# Nanobody edits against ribosomal RNA large subunit methyltransferase E

Target, archaeal ribosomal RNA large subunit methyltransferase E: MRKDFYFKKAKSQGYLARSIYKLFEVNKKYKLISPNSKVLDLGCSPGSWVQACLELNVKEIVGVDINEVKIEDKRFKFIKKDINKLDTKKLGKFDVVLSDLAPSTSGNKDLDVDRSINLSYTALKIAKKTLKPNGNFLVKVFQGSEFEELLKEIKKYFQFTKSYKPKSTRKSSKEIYIIAIKYIK

Starting nanobody, numbered sequentially along its chain: EVQLVESGGGLVQPGGSLTLSCAASGSTSSIHIMAWYRQAPGKKRELVAGINRYGQTEYMDSVKGRFTISRDNAKNSVYLQMNSLRAEDTAVYYCAAAQLLPGSGGDLRDYWGQGTLVTVSS

Co-folded model of the target and the binder:
């Protein structure tokens, strides 16, 4: 039995509705993001996870993207930059690093999976430089042949690491999350 | 608890216009998304339009350019302006809301209105 816990039985394809609900679902279960946390959101456009974090009463959220984000809140700081060129020394340290980076669809599923994996390694590199001790990391990835290697690599740096497919995710989606808790510095 | 009450449905000729309204009452804090769904006889309920508390919107393809969703956060109300109505827009229209339960760390609860009938017929 398939359930869409949001907007019952309607097939929602909207990025806005699905992305926000996925983060809330993950956080309900794993408590990665606490009130008064400082959060770094990699690939924050159009702002769904920024909105979710603000609703969770974070202390500050810094978002990084090449595309603009139209969110006005004193707790939100936006950096317009390619994450591959991000100067992490200027950012300070964070309680949580989030990565909701999605490759542009190419019509080739294997290429999209490879792009997703590469973005996830970039996100991990940034997280290792910007997380406080005991900080948490969340990364979205398209599941494919290299997924287990990525999971093993992330596990080296965190006390607890687990993959999770939110109930709000479409059955046909290769999308999966890696949840990594308590960064080992 | 949140109660949703729709209004504005009715009979209209093709090419005509209607405005649907939905008011949320009760414990309405932290209603994040409000949306309109519709269900025609023998068909699955489908998302028509949604809007979050920051004004970002989403529309199904067949209504883009004809329908406009808007929201009044102070009144906890959502509206659907339906222009250039067609026979295939005939359906029961439902208001829906997703509320972030305070202090839950991400627990969202869905609410539905009773629906309002829109009939597009000459």
């Amino acid at each position: 039995m398939r359930k869409d816990f949001y907007f019952k039985k309607a097939k929602s394809q909207g990025y806005l509705a699905r992305s926000i609900y996925k983060l809330f679902e993950v956080n309900k279960k794993y408590k990665l993001i606490s009130p008064n946390s400082k959060v770094l959101d990699l690939g924050c456009s159009p702002g769904s996870w920024v909105q979710a974090c603000l609703e969770l009463n974070v202390k500050e959220i810094v978002g990084v993207d090449i595309n603009e984000v139209k969110i006005e809140d004193k707790r939100f700081k936006f950096i317009k930059k390619d994450i591959n060129k991000l100067d992490t020394k200027k950012l300070g340290k964070f309680d949580v690093v989030l990565s909701d980076l999605a490759p542009s669809t190419s019509g080739n599923k294997d290429l999209d999976v490879d792009r997703s994996i590469n973005l996830s390694y970039t996100a991990l590199k940034i997280a290792k430089k910007t997380l406080k001790p005991n900080g948490n990391f969340l990364v979205k990835v398209f599941q494919g042949s290299e997924f287990e290697e990525l999971l093993k690599e992330i596990k080296k740096y965190f006390q607890f690491t687990k993959s999770y497919k939110p109930k709000s995710t479409r059955k046909s989606s290769k999308e999966i999350y890696i949840i990594a808790i308590k960064y080992i510095k | 608890e949140v109660q949703l009450v729709e209004s504005g449905g009715g009979l209209v000729q093709p090419g005509g216009s209607l405005t649907l309204s939905c008011a949320a009452s009760g414990s309405t804090s932290s209603i994040h998304i409000m949306a309109w769904y519709r269900q025609a006889p023998g068909k699955k309920r489908e998302l028509v339009a949604g809007i979050n508390r920051y004004g970002q919107t989403e529309y199904m393809d067949s209504v883009k350019g004809r329908f406009t969703i808007s929201r009044d956060n102070a009144k906890n109300s959502v509206y659907l302006q339906m222009n250039s109505l067609r026979a295939e827009d005939t359906a029961v229209y439902y208001c829906a809301a997703a509320q972030l339960l305070p202090g839950s760390g991400g627990d969202l609860r869905d609410y539905w209105g009773q629906g309002t009938l829109v009939t597009v017929s000459s």

All structures and binding outcomes here come from computed predictions, not from measurements.

## Gly105 to Asp and Leu108 to Ile

Changing Gly105 to Asp and Leu108 to Ile, both in the binder's CDR3 loop, gives a candidate that ranks worse than the start. Originally, the Gly105 backbone hydrogen-bonds to target Asn27 and Lys28, while Leu108 rests against target Tyr21. The candidate has no reliable pose, neither edit can be blamed alone, and the start remains the working design.

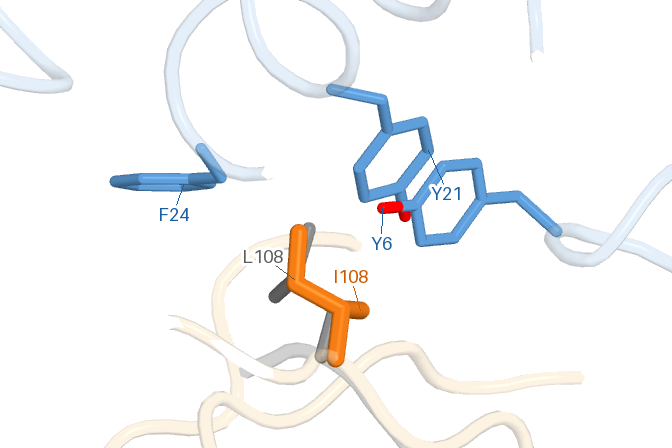
Leu108 to Ile is overlaid on the earlier pose, with the old side chain gray, the new one orange, and target Tyr6, Tyr21 and Phe24 blue. Dashes in these pictures mark polar contacts in a single prediction; the discussion ignores those that don't recur across predictions.

## Asp110 to Leu

With Asp110 to Leu in CDR3, the ranking is about level. Leucine cannot make aspartate's side-chain hydrogen bond to the backbone of target Phe7, which hints that this bond contributes little, although the new pose is uncertain. Asp110 stays.

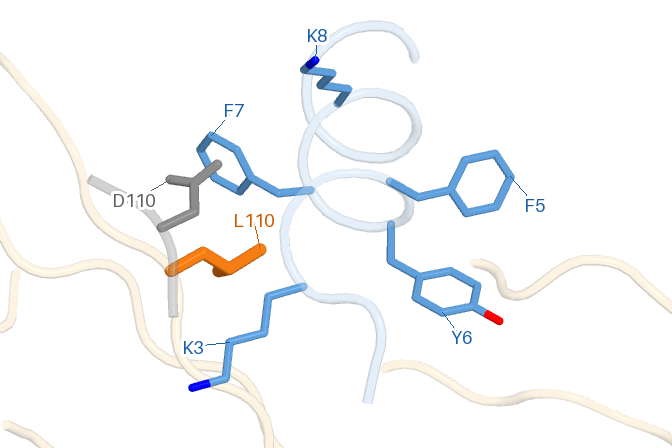
Asp110 to Leu appears with target Lys3, Phe5, Tyr6, Phe7 and Lys8.

## Leu108 to Val

The CDR3 edit Leu108 to Val ranks far better and enters the working design. Leucine meets target Tyr21, whereas the shorter valine meets both Tyr21 and Phe24 as the pose shifts. Binder His32 gains a backbone hydrogen bond to target Gln51, binder Asn52 settles against that same residue, and binder Tyr54 reaches target Ile71. Binder Ile33 loses contact with target Tyr21. A smaller hydrophobic side chain may let the whole nanobody seat differently, so the benefit need not be local.

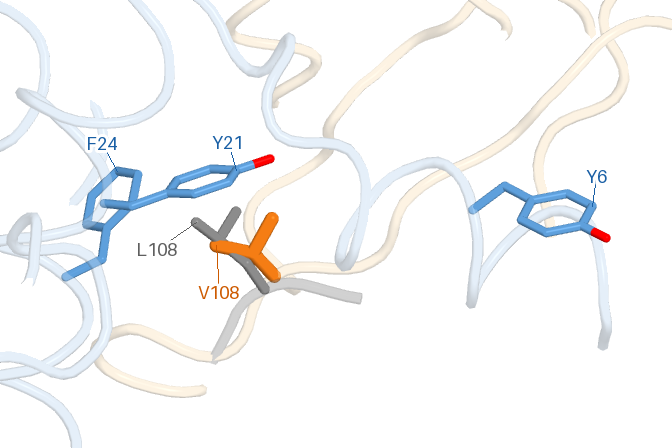
Leu108 to Val is shown beside target Tyr6, Tyr21 and Phe24.

## Ser30 to Asn

In CDR1, Ser30 to Asn ranks far worse and is dropped. Serine only grazes target Glu55, and the candidate cannot be placed with confidence. So slight a contact does not explain so large a loss.

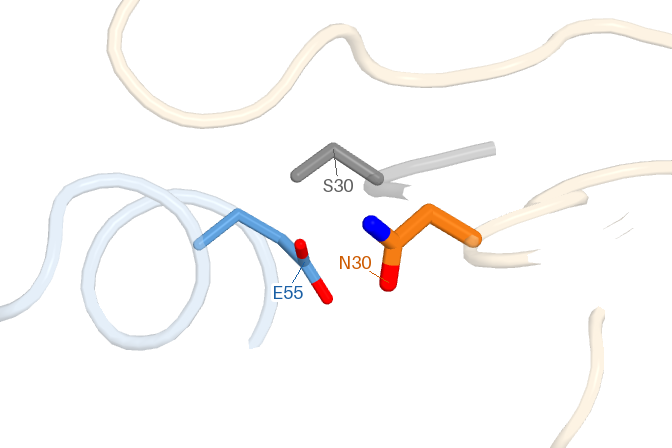
Ser30 to Asn is drawn with target Glu55.

## Glu58 to Thr

A candidate carrying Glu58 to Thr in CDR2 ranks far worse, so glutamate stays. Glu58 lies against target Gly14 and Leu16 and hydrogen-bonds to the backbone of Tyr15 and Leu16. No dependable pose emerges for threonine, but its short, neutral side chain is probably a poor substitute for a carboxylate, which readily accepts bonds from backbone amides.

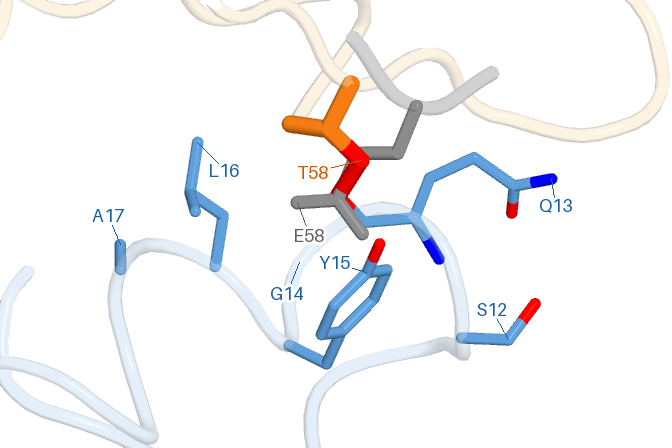
Glu58 to Thr appears alongside target Ser12, Gln13, Gly14, Tyr15, Leu16 and Ala17.

## Val108 to Phe

Val108 to Phe, in CDR3, ranks far worse and is set aside. Valine fits against target Tyr21 and Phe24, while phenylalanine leaves the pose unresolved. Since valine also outranks leucine, the likely lesson is that space beside these target rings is limited.

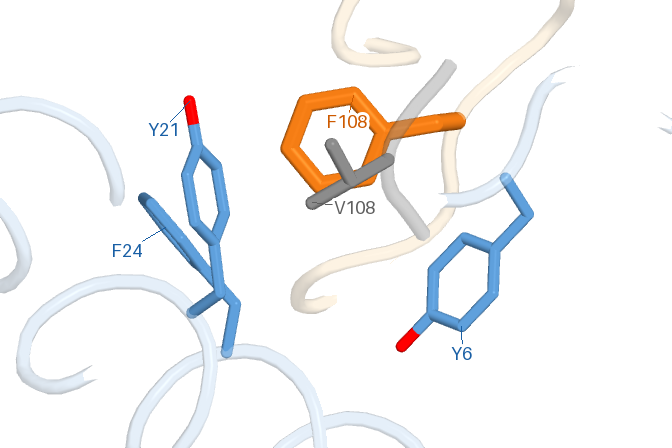
Val108 to Phe is shown with target Tyr6, Tyr21 and Phe24.

## Tyr54 to Phe

The design ranks worse with Tyr54 to Phe in CDR2, and tyrosine is retained. Phenylalanine keeps the contacts with target Gln51 and Ile71 and adds one with Gly47, so lost packing is not an evident cause. The missing hydroxyl may matter on this partly polar surface.

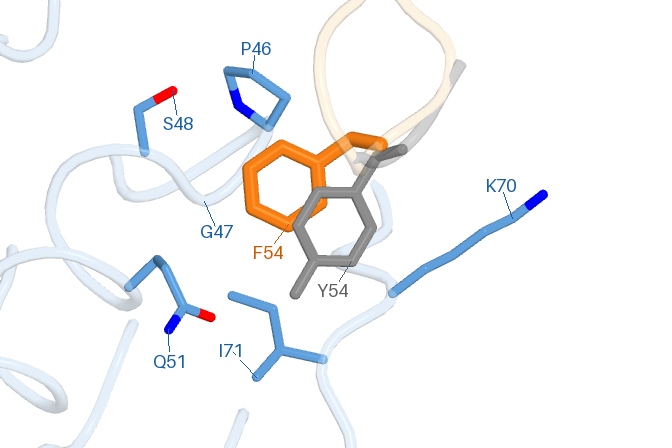
Tyr54 to Phe, with the old binder overlaid on the new pose, appears among target Pro46, Gly47, Ser48, Gln51, Lys70 and Ile71.

## His32 to Phe

Changing His32 to Phe in CDR1 ranks better, and this candidate becomes the working design. Both rings sit against target Ile20, Tyr21, Phe24 and Glu55, and the backbone hydrogen bond to target Gln51 persists. With the partners unchanged, the gain plausibly comes from matching a largely hydrophobic patch with a less polar ring.

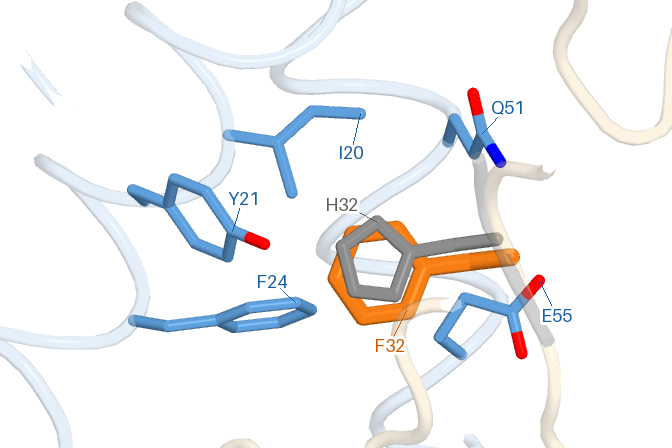
His32 to Phe is drawn with target Ile20, Tyr21, Phe24, Gln51 and Glu55.

## Gly106 to Ala

Gly106 to Ala in CDR3 ranks worse and is not kept. Glycine lightly brushes target Phe24, Lys28 and Leu56. Alanine presses more fully on Phe24, but binder Ile33 loses contact with target Leu16, suggesting that even a methyl group here disturbs the fit elsewhere.

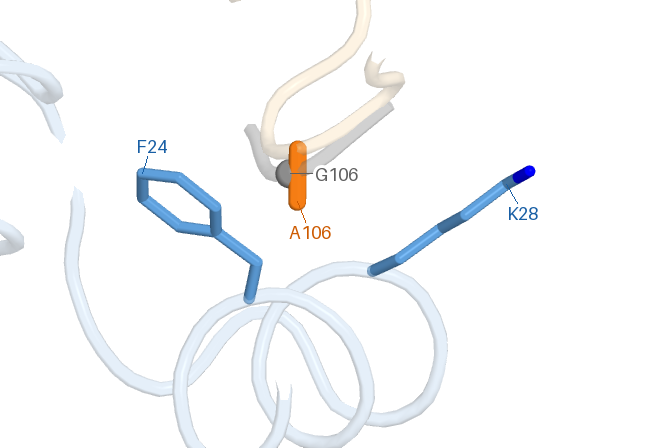
Gly106 to Ala appears beside target Phe24 and Lys28.

## Gly106 to Val

At the same position, Gly106 to Val ranks far worse. Valine leans on target Lys28, and the backbone hydrogen bond from neighboring binder Gly105 to target Asn27 disappears. The penalty grows from alanine to valine, so the loop probably needs glycine's small size or backbone freedom. Gly106 stays.

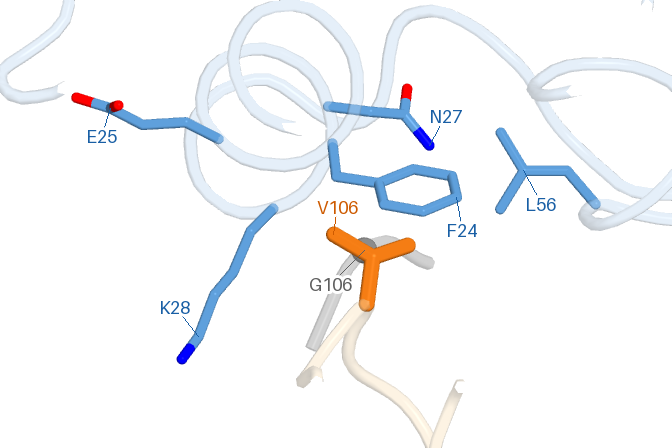
Gly106 to Val is shown with target Phe24, Glu25, Asn27, Lys28 and Leu56.

## Ser104 to Ile

The candidate with Ser104 to Ile in CDR3 ranks worse, leaving serine in place. Either side chain only skims target Lys31, so the contacts offer no clear explanation.

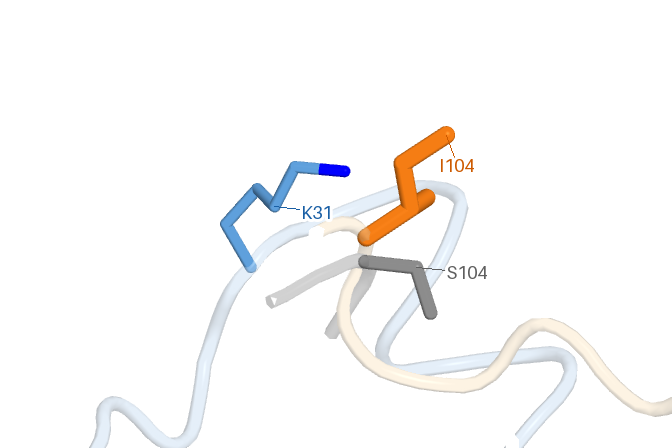
Ser104 to Ile is drawn near target Lys31.

## Tyr54 to Arg

In CDR2, Tyr54 to Arg ranks worse and is discarded. Arginine still meets target Gln51 but gives up Ile71. Together with the phenylalanine result, this suggests that the site prefers an aromatic ring with a polar tip.

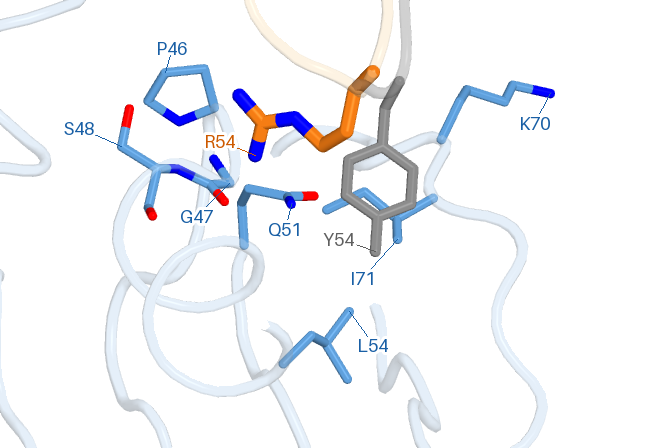
Tyr54 to Arg appears among target Pro46, Gly47, Ser48, Gln51, Leu54, Lys70 and Ile71.

## Asp110 to Tyr

Asp110 to Tyr in CDR3 leaves the ranking essentially unchanged and is not adopted. In the current pose, aspartate hydrogen-bonds to target Tyr21. Tyrosine instead spreads over target Asp4, Phe7, Lys8 and Tyr21. Elsewhere, binder Glu58 gains packing against target Tyr15, while binder Ile33 loses target Leu16. These changes may cancel out: broader contact does not guarantee a better rank.

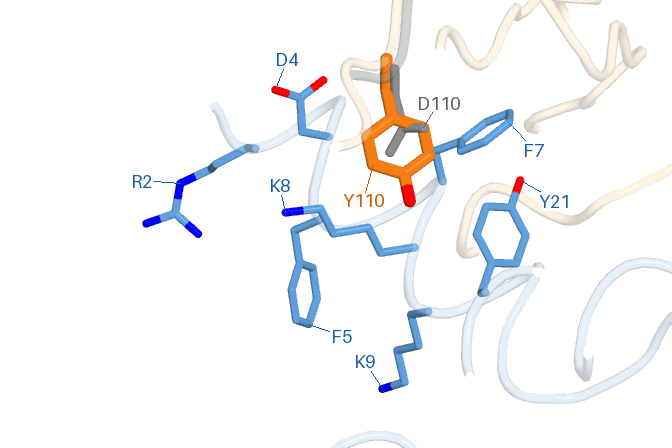
Asp110 to Tyr is shown with target Arg2, Asp4, Phe5, Phe7, Lys8, Lys9 and Tyr21.

## Asn52 to Thr and Glu58 to Asp

Together, the CDR2 edits Asn52 to Thr and Glu58 to Asp rank better, and both join the working design. Thr52 preserves asparagine's packing and hydrogen bond with target Gln51 and adds contact with target Leu16. Asp58 no longer packs against Leu16, yet still meets target Gly14 and bonds to the backbone of Tyr15 and Leu16.

New hydrogen bonds link binder Tyr37 to the backbone of target Ser12, and binder Gln56 to target Gln51. Binder Phe32 loses its backbone bond to Gln51, and binder Ile33 its contact with Leu16. The more compact pair may let CDR2 settle more favorably, but neither edit can be credited separately.

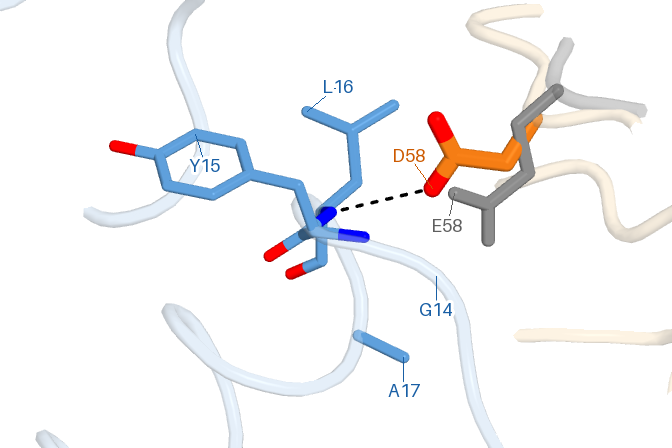
Glu58 to Asp is drawn beside target Gly14, Tyr15, Leu16 and Ala17.

## Phe32 to Met

With Phe32 to Met in CDR1, the candidate ranks worse, so phenylalanine stays. Methionine keeps target Phe24 and Glu55 but loses Ile20 and Tyr21, and the backbone bond between binder Gly105 and target Lys28 also goes. A flexible chain apparently covers this patch less well than a flat ring.

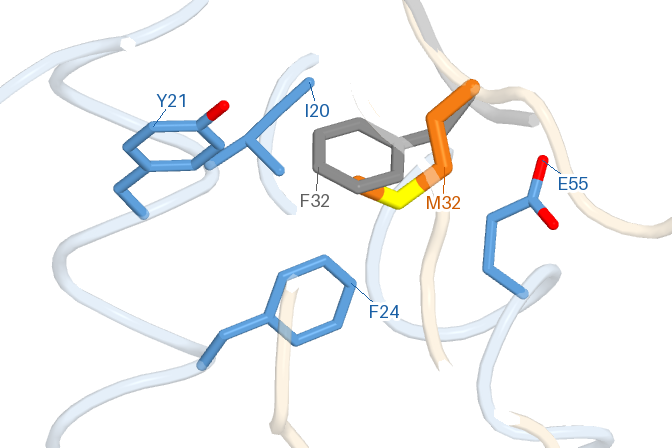
Phe32 to Met appears with target Ile20, Tyr21, Phe24 and Glu55.

## The resulting design

The best design carries His32 to Phe, Asn52 to Thr, Glu58 to Asp and Leu108 to Val. It ranks far better than the start, and its interface is predicted with confidence.

Final sequence: EVQLVESGGGLVQPGGSLTLSCAASGSTSSIFIMAWYRQAPGKKRELVAGITRYGQTDYMDSVKGRFTISRDNAKNSVYLQMNSLRAEDTAVYYCAAAQLLPGSGGDVRDYWGQGTLVTVSS

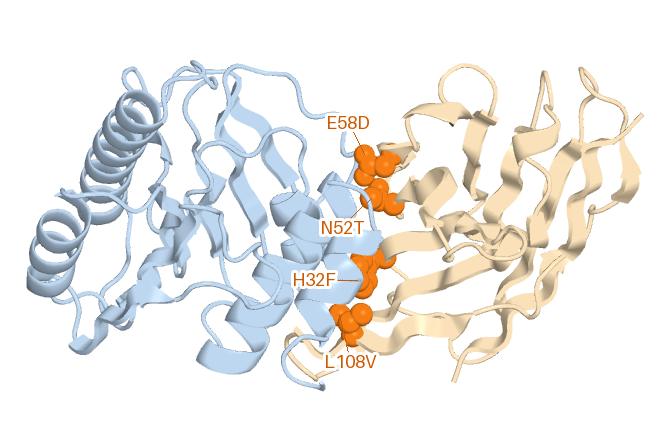
The whole final complex shows the target in pale blue and the binder in pale orange, with side chains that differ from the start as orange spheres.

## What this target wants from a binder

The predictions favor well-sized hydrophobic groups against the target helix bearing Ile20, Tyr21 and Phe24: a nonpolar ring at binder position 32 and a compact valine at 108. Binder Leu100 also covers target Phe24, though no edit tests it.

In CDR2, they favor polar groups. A carboxylate at binder position 58 engages the backbone of target Tyr15 and Leu16, ranking best as aspartate paired with binder Thr52, which bonds to target Gln51. Binder Tyr54 lies against target Gln51, Leu54 and Ile71 and, in the final model, hydrogen-bonds to Asp73.

The final model also has salt bridges from binder Arg53, Asp107 and Asp110 to target Glu55, Lys28 and Lys9, respectively. The first two positions are untested, and position 110 tolerates replacement in earlier designs.

Finally, the predictions favor keeping the binder's Gly105 backbone against target Asn27 and Lys28, with glycine beside it at 106. They argue against bulk at 106 or 108, threonine at 58, methionine at 32, phenylalanine or arginine at 54, and assuming that lightly contacting binder residues such as Ser30 and Ser104 are free to change.